# A helical minibinder against an Hsp20 family protein

The target is an Hsp20/alpha crystallin family protein from Absicoccus: MKRERNLDLFHESNTMKTDIVEKDGNYIMKVEIPGFEKAEIHAELVNDYLYVRAEKPDTEHKKGTIIQRERSNRYSRRYYVGDGYNENDFKAHFENGILTIVFPDKKTEDQEKPREIKID

The starting design is a 91-residue minibinder: SAEERMRAKIREFLREAHELANEIGSGSAAVFQIRRFLRNNPELTSLMRIEGPDENGLITVSVDFAGETFRTELDAKYFTPELLEAAKRLV

Computed backbone of the complex, before any changes:
Amino acid sequence: MKRERNLDLFHESNTMKTDIVEKDGNYIMKVEIPGFEKAEIHAELVNDYLYVRAEKPDTEHKKGTIIQRERSNRYSRRYYVGDGYNENDFKAHFENGILTIVFPDKKTEDQEKPREIKID
Amino acid sequence: SAEERMRAKIREFLREAHELANEIGSGSAAVFQIRRFLRNNPELTSLMRIEGPDENGLITVSVDFAGETFRTELDAKYFTPELLEAAKRLV
Repeated sequence: MKRERNLDLFHESNTMKTDIVEKDGNYIMKVEIPGFEKAEIHAELVNDYLYVRAEKPDTEHKKGTIIQRERSNRYSRRYYVGDGYNENDFKAHFENGILTIVFPDKKTEDQEKPREIKID
Repeated sequence: SAEERMRAKIREFLREAHELANEIGSGSAAVFQIRRFLRNNPELTSLMRIEGPDENGLITVSVDFAGETFRTELDAKYFTPELLEAAKRLV
């Protein structure tokens, strides 16, 4: 039996709709994350990927009467950016349910150049 | 092996580009992924082809590596003509 889980994944994969444009040597990435507050949104650079996460606290339903929720209070998407970036390259702003991340278009050319140690 | 690691990278890249274009509906994100992938793997630029759209509205992205062709199809409805031309100029 092929699977219902594919249908669930399609529902979740339609969240965090993303548009990316390049303008004047910079990328402008816009990610739709409706229904979240700024403090619930996280962007992290890990290896060659930029991760964007949106998480709601689910600990408000404390003990006594527990209803386990597996509904999507958490969304995550990653974007391949390659090496050569650090977190300071990215400027992020969240407003009206849209996360905007601006970062420079970087090339990997410096990786092949000799790195000289300065001798003073 | 270095060849097996590159094959895995190509498969993952094509899978992610397909998701961004076809499941998210963002041709711009797919083109971004292609650009970043080629910037970080410049030896693949001459081995990648971007063709179409065909009569079914499909864009084919292919990479020939180590005697094997890796391929995915992107739905052209998520691309403006200008965006598609920008992608084709990458290769």

The site is a set of target strands and their adjoining loops. Binder helix 1 meets the target's Y49, R77 and R78. A short loop leads past target T18 into helix 2, which covers a hydrophobic patch formed by the target's I20, Y27, V81 and F103 and reaches its Y80 and D105.

All structures and outcomes here are computed, and none is measured. Each trial modifies the working design, meaning the best so far. Substituted residues always belong to the binder, and the partners they touch belong to the target.

## Both helices and the connecting loop

Trial 1 is E12→R/I24→S/S26→D/N40→K. Binder E12 forms a salt bridge with R78, I24 rests against K17 and R77, and S26 hydrogen-bonds to the T18 backbone. Binder N40 touches Y80 and G82 and bonds to the D83 backbone. The variant is predicted to be a far worse binder than the working design, and it has no reliable pose. Arginine facing target R78 may be repulsive, but any of the substitutions could contribute.

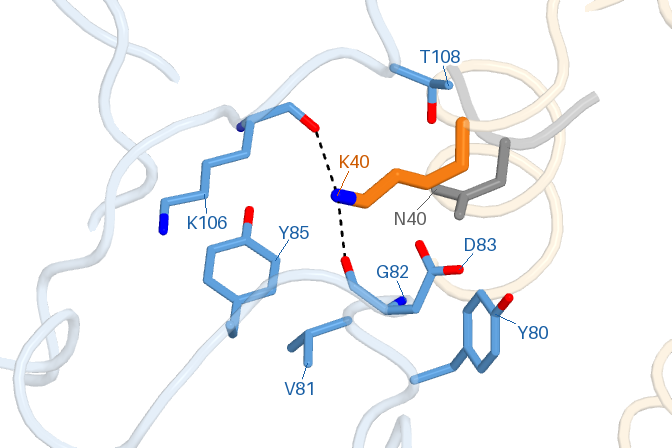
N40→K near target Y80, G82 and D83, with the old side chain gray, the new one orange and target residues blue. Dashes in these pictures mark polar contacts in a single prediction; the description keeps to bonds found in a majority of the models.

Trial 2 is E16→L/S26→T/F32→W/F37→M. Binder E16 engages Y49 and R78, S26 bonds to the T18 backbone, F32 covers the hydrophobic patch, and F37 grazes Y80. The variant should bind about as well as the working design, which stays unchanged. In a shifted pose, W32 covers the same patch and M37 leans on Y80, while L16 has no stable partner and T26 only brushes S13 and R77. Binder K9 gains a salt bridge to D48, but binder S28 loses I20. The gains and losses may cancel.

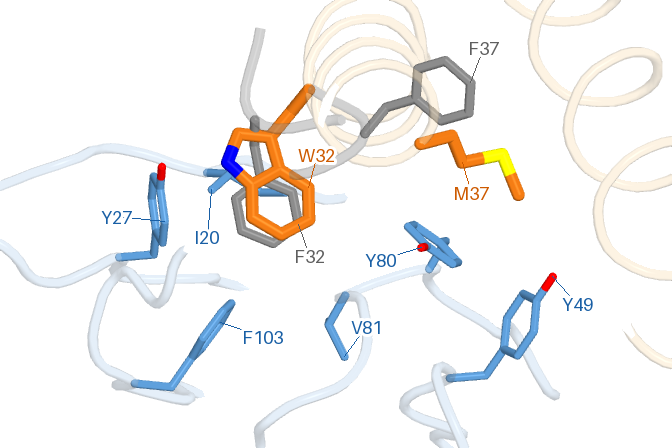
F32→W/F37→M with target I20, Y27, Y80, V81 and F103.

Trial 3 is S28→F, replacing a serine that sits against I20 and hydrogen-bonds to its backbone. Taken on its own, it appears to strongly disfavor predicted binding. No dependable pose emerges. Phenylalanine has no hydroxyl to offer, and its ring is probably too large for a position so near the target's main chain.

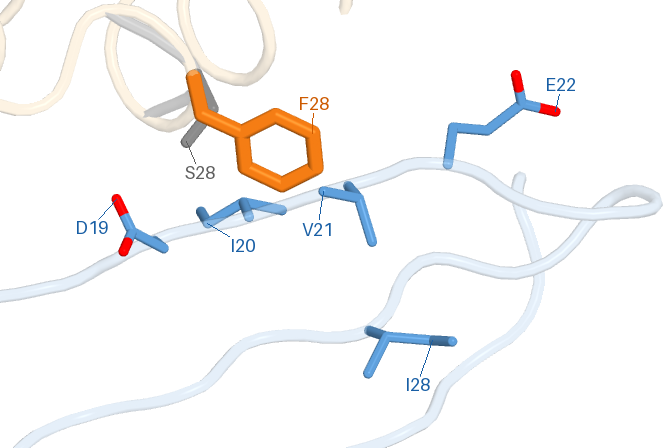
S28→F laid onto the working design's pose, beside target D19, I20 and V21.

## Helix 2 along the target strands

Trial 4 is N40→T, at the residue touching Y80, G82 and the D83 backbone. The computed consequence for complex formation is a loss. T40 still contacts Y80 and G82 and hydrogen-bonds to Y80, but the D83 bond disappears, as does the bond from binder R39's backbone to T108. In this background, the new bond apparently fails to cover those losses.

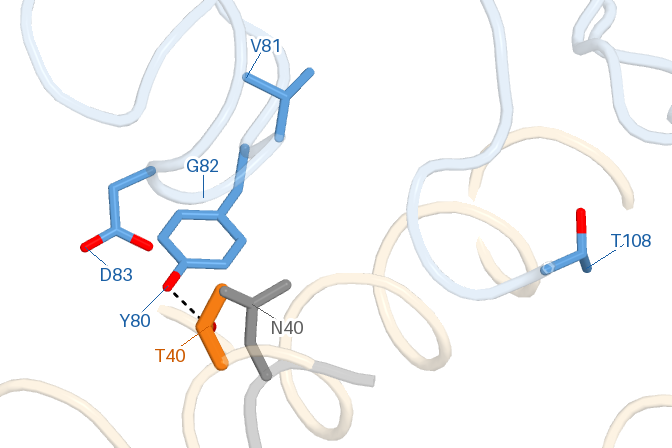
N40→T with target Y80, G82, D83 and T108.

Trial 5 is G25→E/A29→S/Q33→E/F37→R. Binder G25 has no consistent partner, A29 touches I20, Q33 lies against Y80 and bonds to its backbone, and F37 skims Y80. The set leaves the binder's predicted hold far looser than the working design's. The pose is uncertain, so the cause is too, though losing a flexible loop glycine or placing charges beside target Y80 could matter.

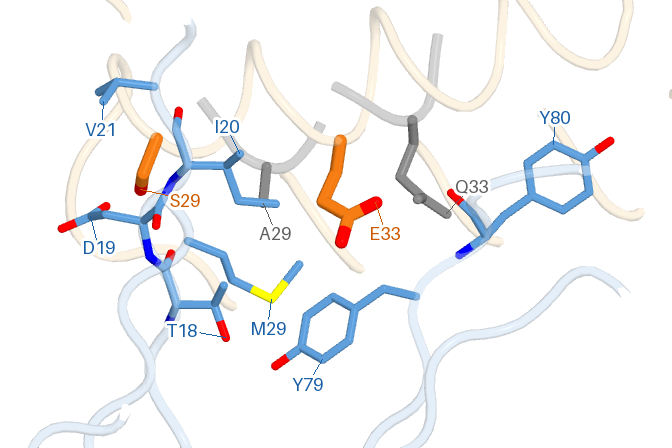
A29→S/Q33→E laid onto the working design's pose, near target T18, I20, Y79 and Y80.

Trial 6 is A29→Q/F32→L/R35→Y/F37→S. Binder A29 touches I20, F32 fills the hydrophobic patch, R35 pairs with E22 and D105 while lying on Y27, and F37 grazes Y80. Predicted binding is far worse than the working design's, with no trustworthy placement. Crowding at 29, reduced coverage at 32 and the missing charge at 35 are all plausible causes.

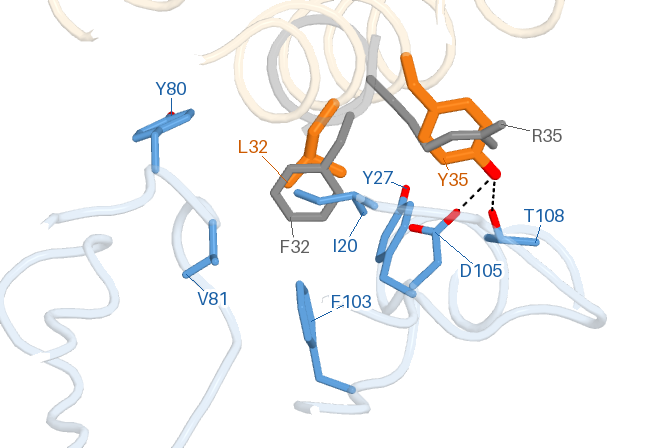
F32→L/R35→Y with target I20, Y27, F103 and D105.

Trial 7 is Q33→M, at the glutamine that contacts Y80 and bonds to its backbone. The variant is modelled as about as good a binder as the working design and is not carried forward. M33 stays against Y80 without the hydrogen bond, and binder R39 loses its bond to T108. Packing may therefore matter more than polarity at 33.

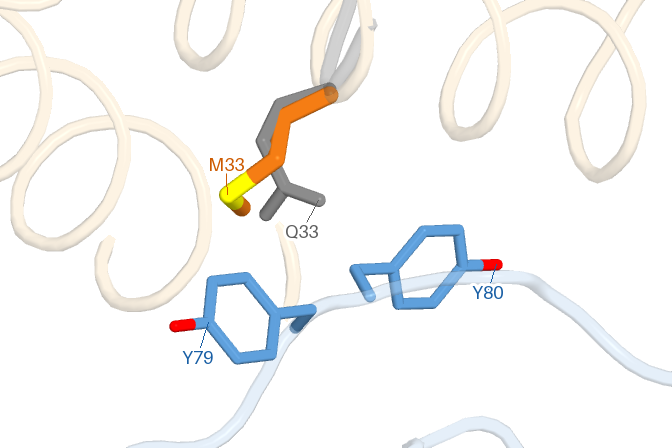
Q33→M beside target Y79 and Y80.

## The charged flanks of the site

Trial 8 is E19→D/S26→T/A29→D/N40→M. Binder E19 pairs with R77, A29 touches I20, and S26 and N40 bond to the backbones of T18 and D83, respectively. The variant should bind less tightly than the working design. Its pose is unresolved. A carboxylate beside the nonpolar target I20 could be costly, though this trial cannot isolate that.

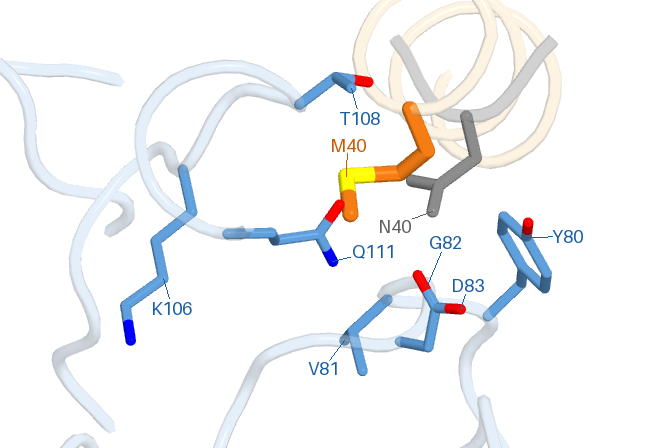
N40→M with target Y80, G82 and D83.

Trial 9 is E19→Q, neutralizing the glutamate paired with R77. By itself, this appears to disfavor computed binding heavily, and the binder cannot be placed reliably. Lost charge attraction may play a part, but the contacts alone do not explain so large an effect.

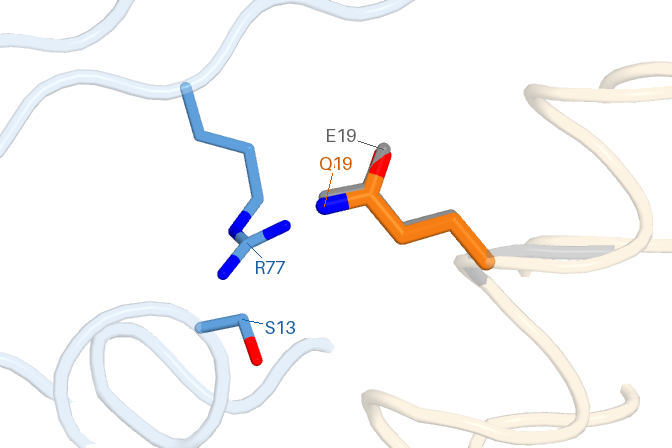
E19→Q laid onto the working design's pose, near target S13 and R77.

Trial 10 is E23→K/F32→M/R36→I/R39→Y. Binder E23 brushes S13, and F32 covers the hydrophobic patch. R36 lies against Y27, Y80, V81 and Y85, bonds to the V81 and K106 backbones, and pairs with D105. R39 also pairs with D105 and contacts K107 and T108. The predicted consequence for the complex is a large loss, with no credible pose. Removing these arginines plausibly weakens attachment to the target's D105 loop, although the other substitutions may share the blame.

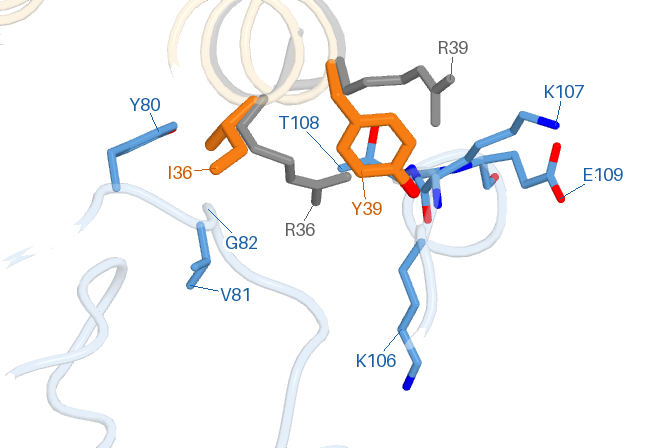
R36→I/R39→Y laid onto the working design's pose, near target Y80, V81, K106 and K107.

Trial 11 is E23→D, shortening a side chain that only brushes S13. It leaves the modelled hold about as it was, and the working design stays. D23 makes the same glancing contact, which suggests this position contributes little.

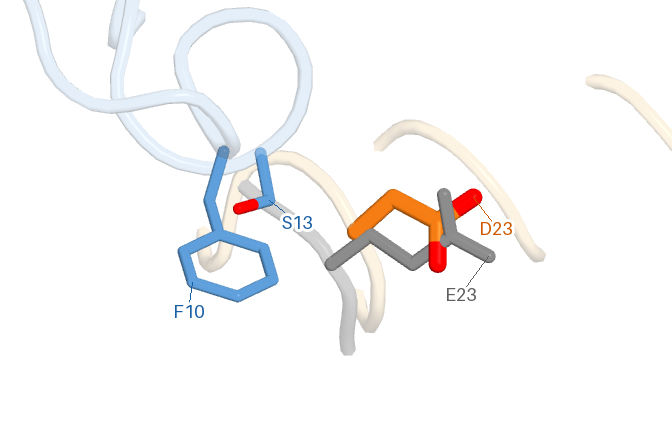
E23→D near target F10 and S13.

## The two ends of helix 2

Trial 12 is L20→S/Q33→M/R35→K/N40→T. Binder L20 has no lasting target contact, Q33 engages Y80, R35 meets E22, Y27 and D105, and N40 meets Y80, G82 and D83. Predicted binding is better than the working design's, so this variant takes its place.

M33 now spans Y79 and Y80, and K35 keeps the salt bridges but leaves Y27. T40 and neighboring binder N41 hydrogen-bond to Y80. In helix 1, E12 gains packing against Y49 and E16 against R78, while E16's bond to Y49 and E19's bridge to R77 disappear, so that bridge seems dispensable here. Alone, Q33→M is neutral and N40→T unfavorable, so the gain presumably comes from L20→S, R35→K or the combination.

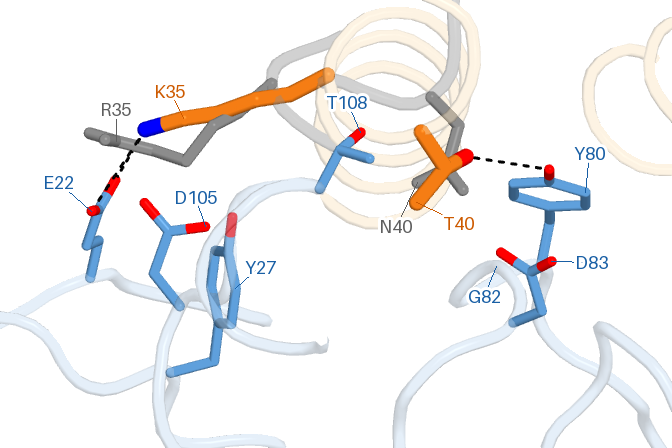
R35→K/N40→T with target E22, Y27, Y80, G82 and D105.

Trial 13 is S28→D/K35→M/R36→F/N41→K. Binder S28 bonds to the I20 backbone, K35 pairs with E22 and D105, R36 links the tyrosines to the D105 loop, and N41 bonds to Y80. The variant is predicted to be a far worse binder than the working design and finds no convincing pose. Methionine and phenylalanine cannot replace the salt bridges, and aspartate at 28 may be repelled by target D19, but the effects cannot be separated.

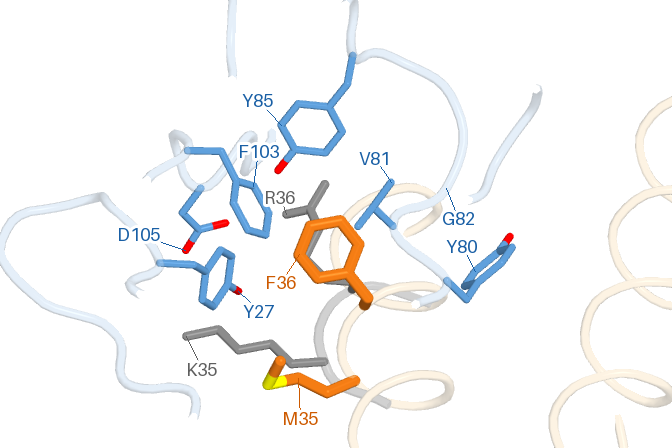
K35→M/R36→F with target Y27, Y80, Y85 and D105.

Trial 14 is G27→A, at the start of helix 2, where the glycine makes no persistent target contact. The variant should bind more tightly than the working design, and it is carried forward. Binder A27 has no steady partner either, but S26 now rests against T18 and A29 against Y79. Alanine favors helices more than glycine does, so it may help indirectly by steadying the turn that presents these neighbors.

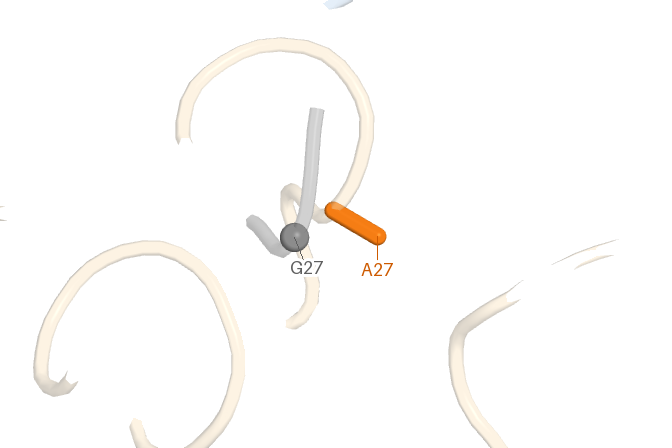
G27→A, with no target residue close enough to be drawn.

## The center of helix 2 and its neighbors

Trial 15 is A29→Q, replacing the methyl group that now nestles against T18 and Y79. In isolation, it appears to sharply disfavor predicted binding. Q29 hydrogen-bonds to R77, but contacts change along helix 1: K9 trades D48 for D83, E12 loses its packing against R78, and I24 leaves K17. The longer side chain probably cannot fit without disturbing how the binder sits.

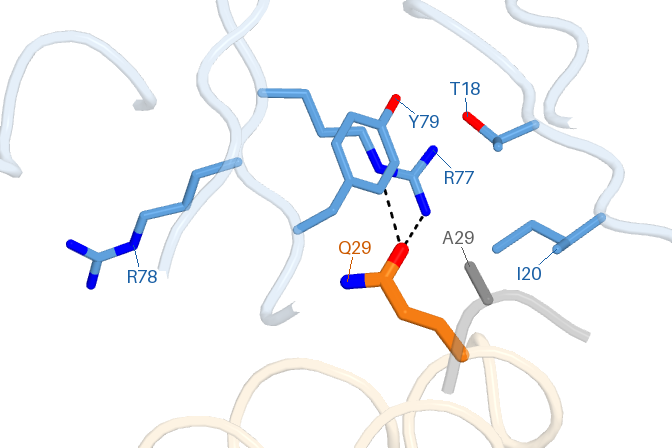
A29→Q with target T18, I20, R77 and Y79.

Trial 16 is E23→D/A29→L/F32→Y/R36→F. Binder E23 has no regular partner, A29 touches T18 and Y79, and F32 covers the patch, now including target M29. R36 joins the tyrosines to the D105 loop. The computed result for complex formation is a large loss.

D23 grazes S13 and N14, L29 keeps only Y79, and Y32 keeps only I20 and Y27. F36 retains arginine's packing and adds F103 but makes none of its polar bonds. Binder I24 loses its packing, and S26 its bond to T18. Bulk at 29, a hydroxyl in the patch and lost charge at 36 could each contribute.

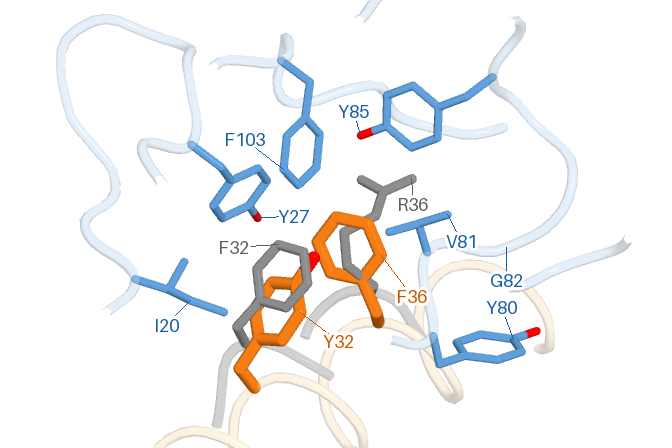
F32→Y/R36→F with target I20, Y27, V81, Y85 and F103.

Trial 17 is E12→D/E19→A/S28→D/R36→K. Binder E12 lies against Y49 and R78 and pairs with the latter, while E19 now has no stable contact. S28 bonds to the T18 and I20 backbones, and R36 reaches D105 and the V81 and K106 backbones. These substitutions leave the predicted hold looser than the working design's.

D12 keeps the salt bridge without the packing, A19 has no partner, and D28 sits near the like charge of target D19. K36 retains the packing and bonds to Y85, but loses arginine's backbone bonds and salt bridge. Positions 28 and 36 are likely contributors, though neither is isolated.

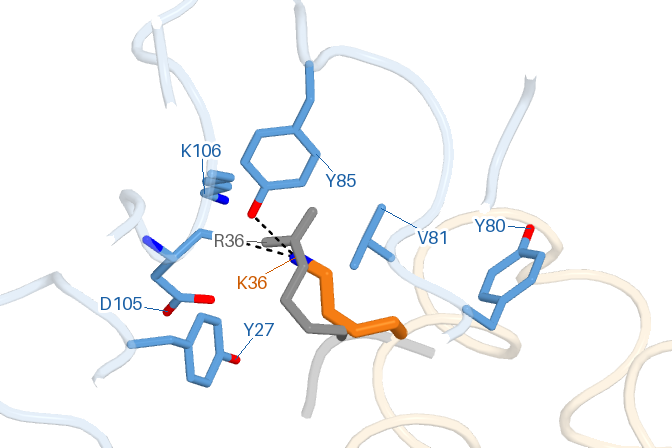
R36→K with target Y27, Y80, Y85, D105 and K106.

## The whole interface

The best design overall comes from trial 14, carries L20→S/G27→A/Q33→M/R35→K/N40→T, and is predicted to bind far better than the start, with a confidently modelled interface: SAEERMRAKIREFLREAHESANEIGSASAAVFMIKRFLRTNPELTSLMRIEGPDENGLITVSVDFAGETFRTELDAKYFTPELLEAAKRLV

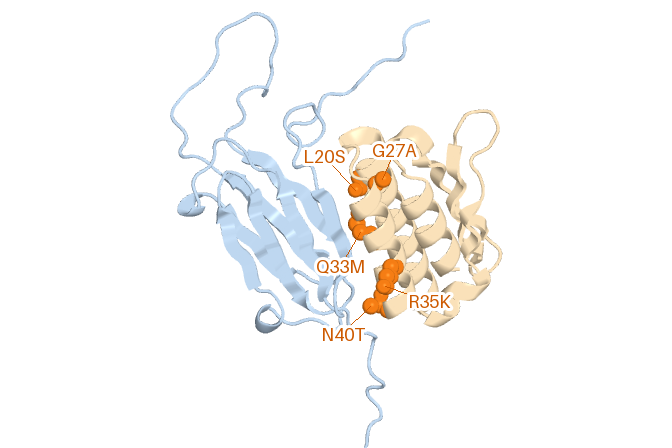
The final complex, with the target pale blue, the binder pale orange and side chains that differ from the start as orange spheres.

The predictions favor a helix that approaches the target's T18 and I20 with small residues: serines at binder positions 26 and 28 for backbone hydrogen bonds, and alanines at 27 and 29. Single substitutions support the choices at 27, 28 and 29.

Farther along, the favored design puts F32 on the hydrophobic patch and uses R36 to combine packing, backbone bonds and a salt bridge to D105. Evidence for both comes from grouped substitutions, one set of which tolerates tryptophan at 32. Binder M33, F37, T40 and N41 surround target Y80, although T40 is favored only in company. Charges are complementary on the flanks, where binder K35 and R39 meet target E22 and D105, binder E12 and E16 meet target R78, and binder K9 meets target D48.

The predictions argue against bulky residues at 28 or 29 and, less directly, against acids there or replacing R36. They also counsel caution about neutralizing binder E19, even though its salt bridge is absent from the final interface.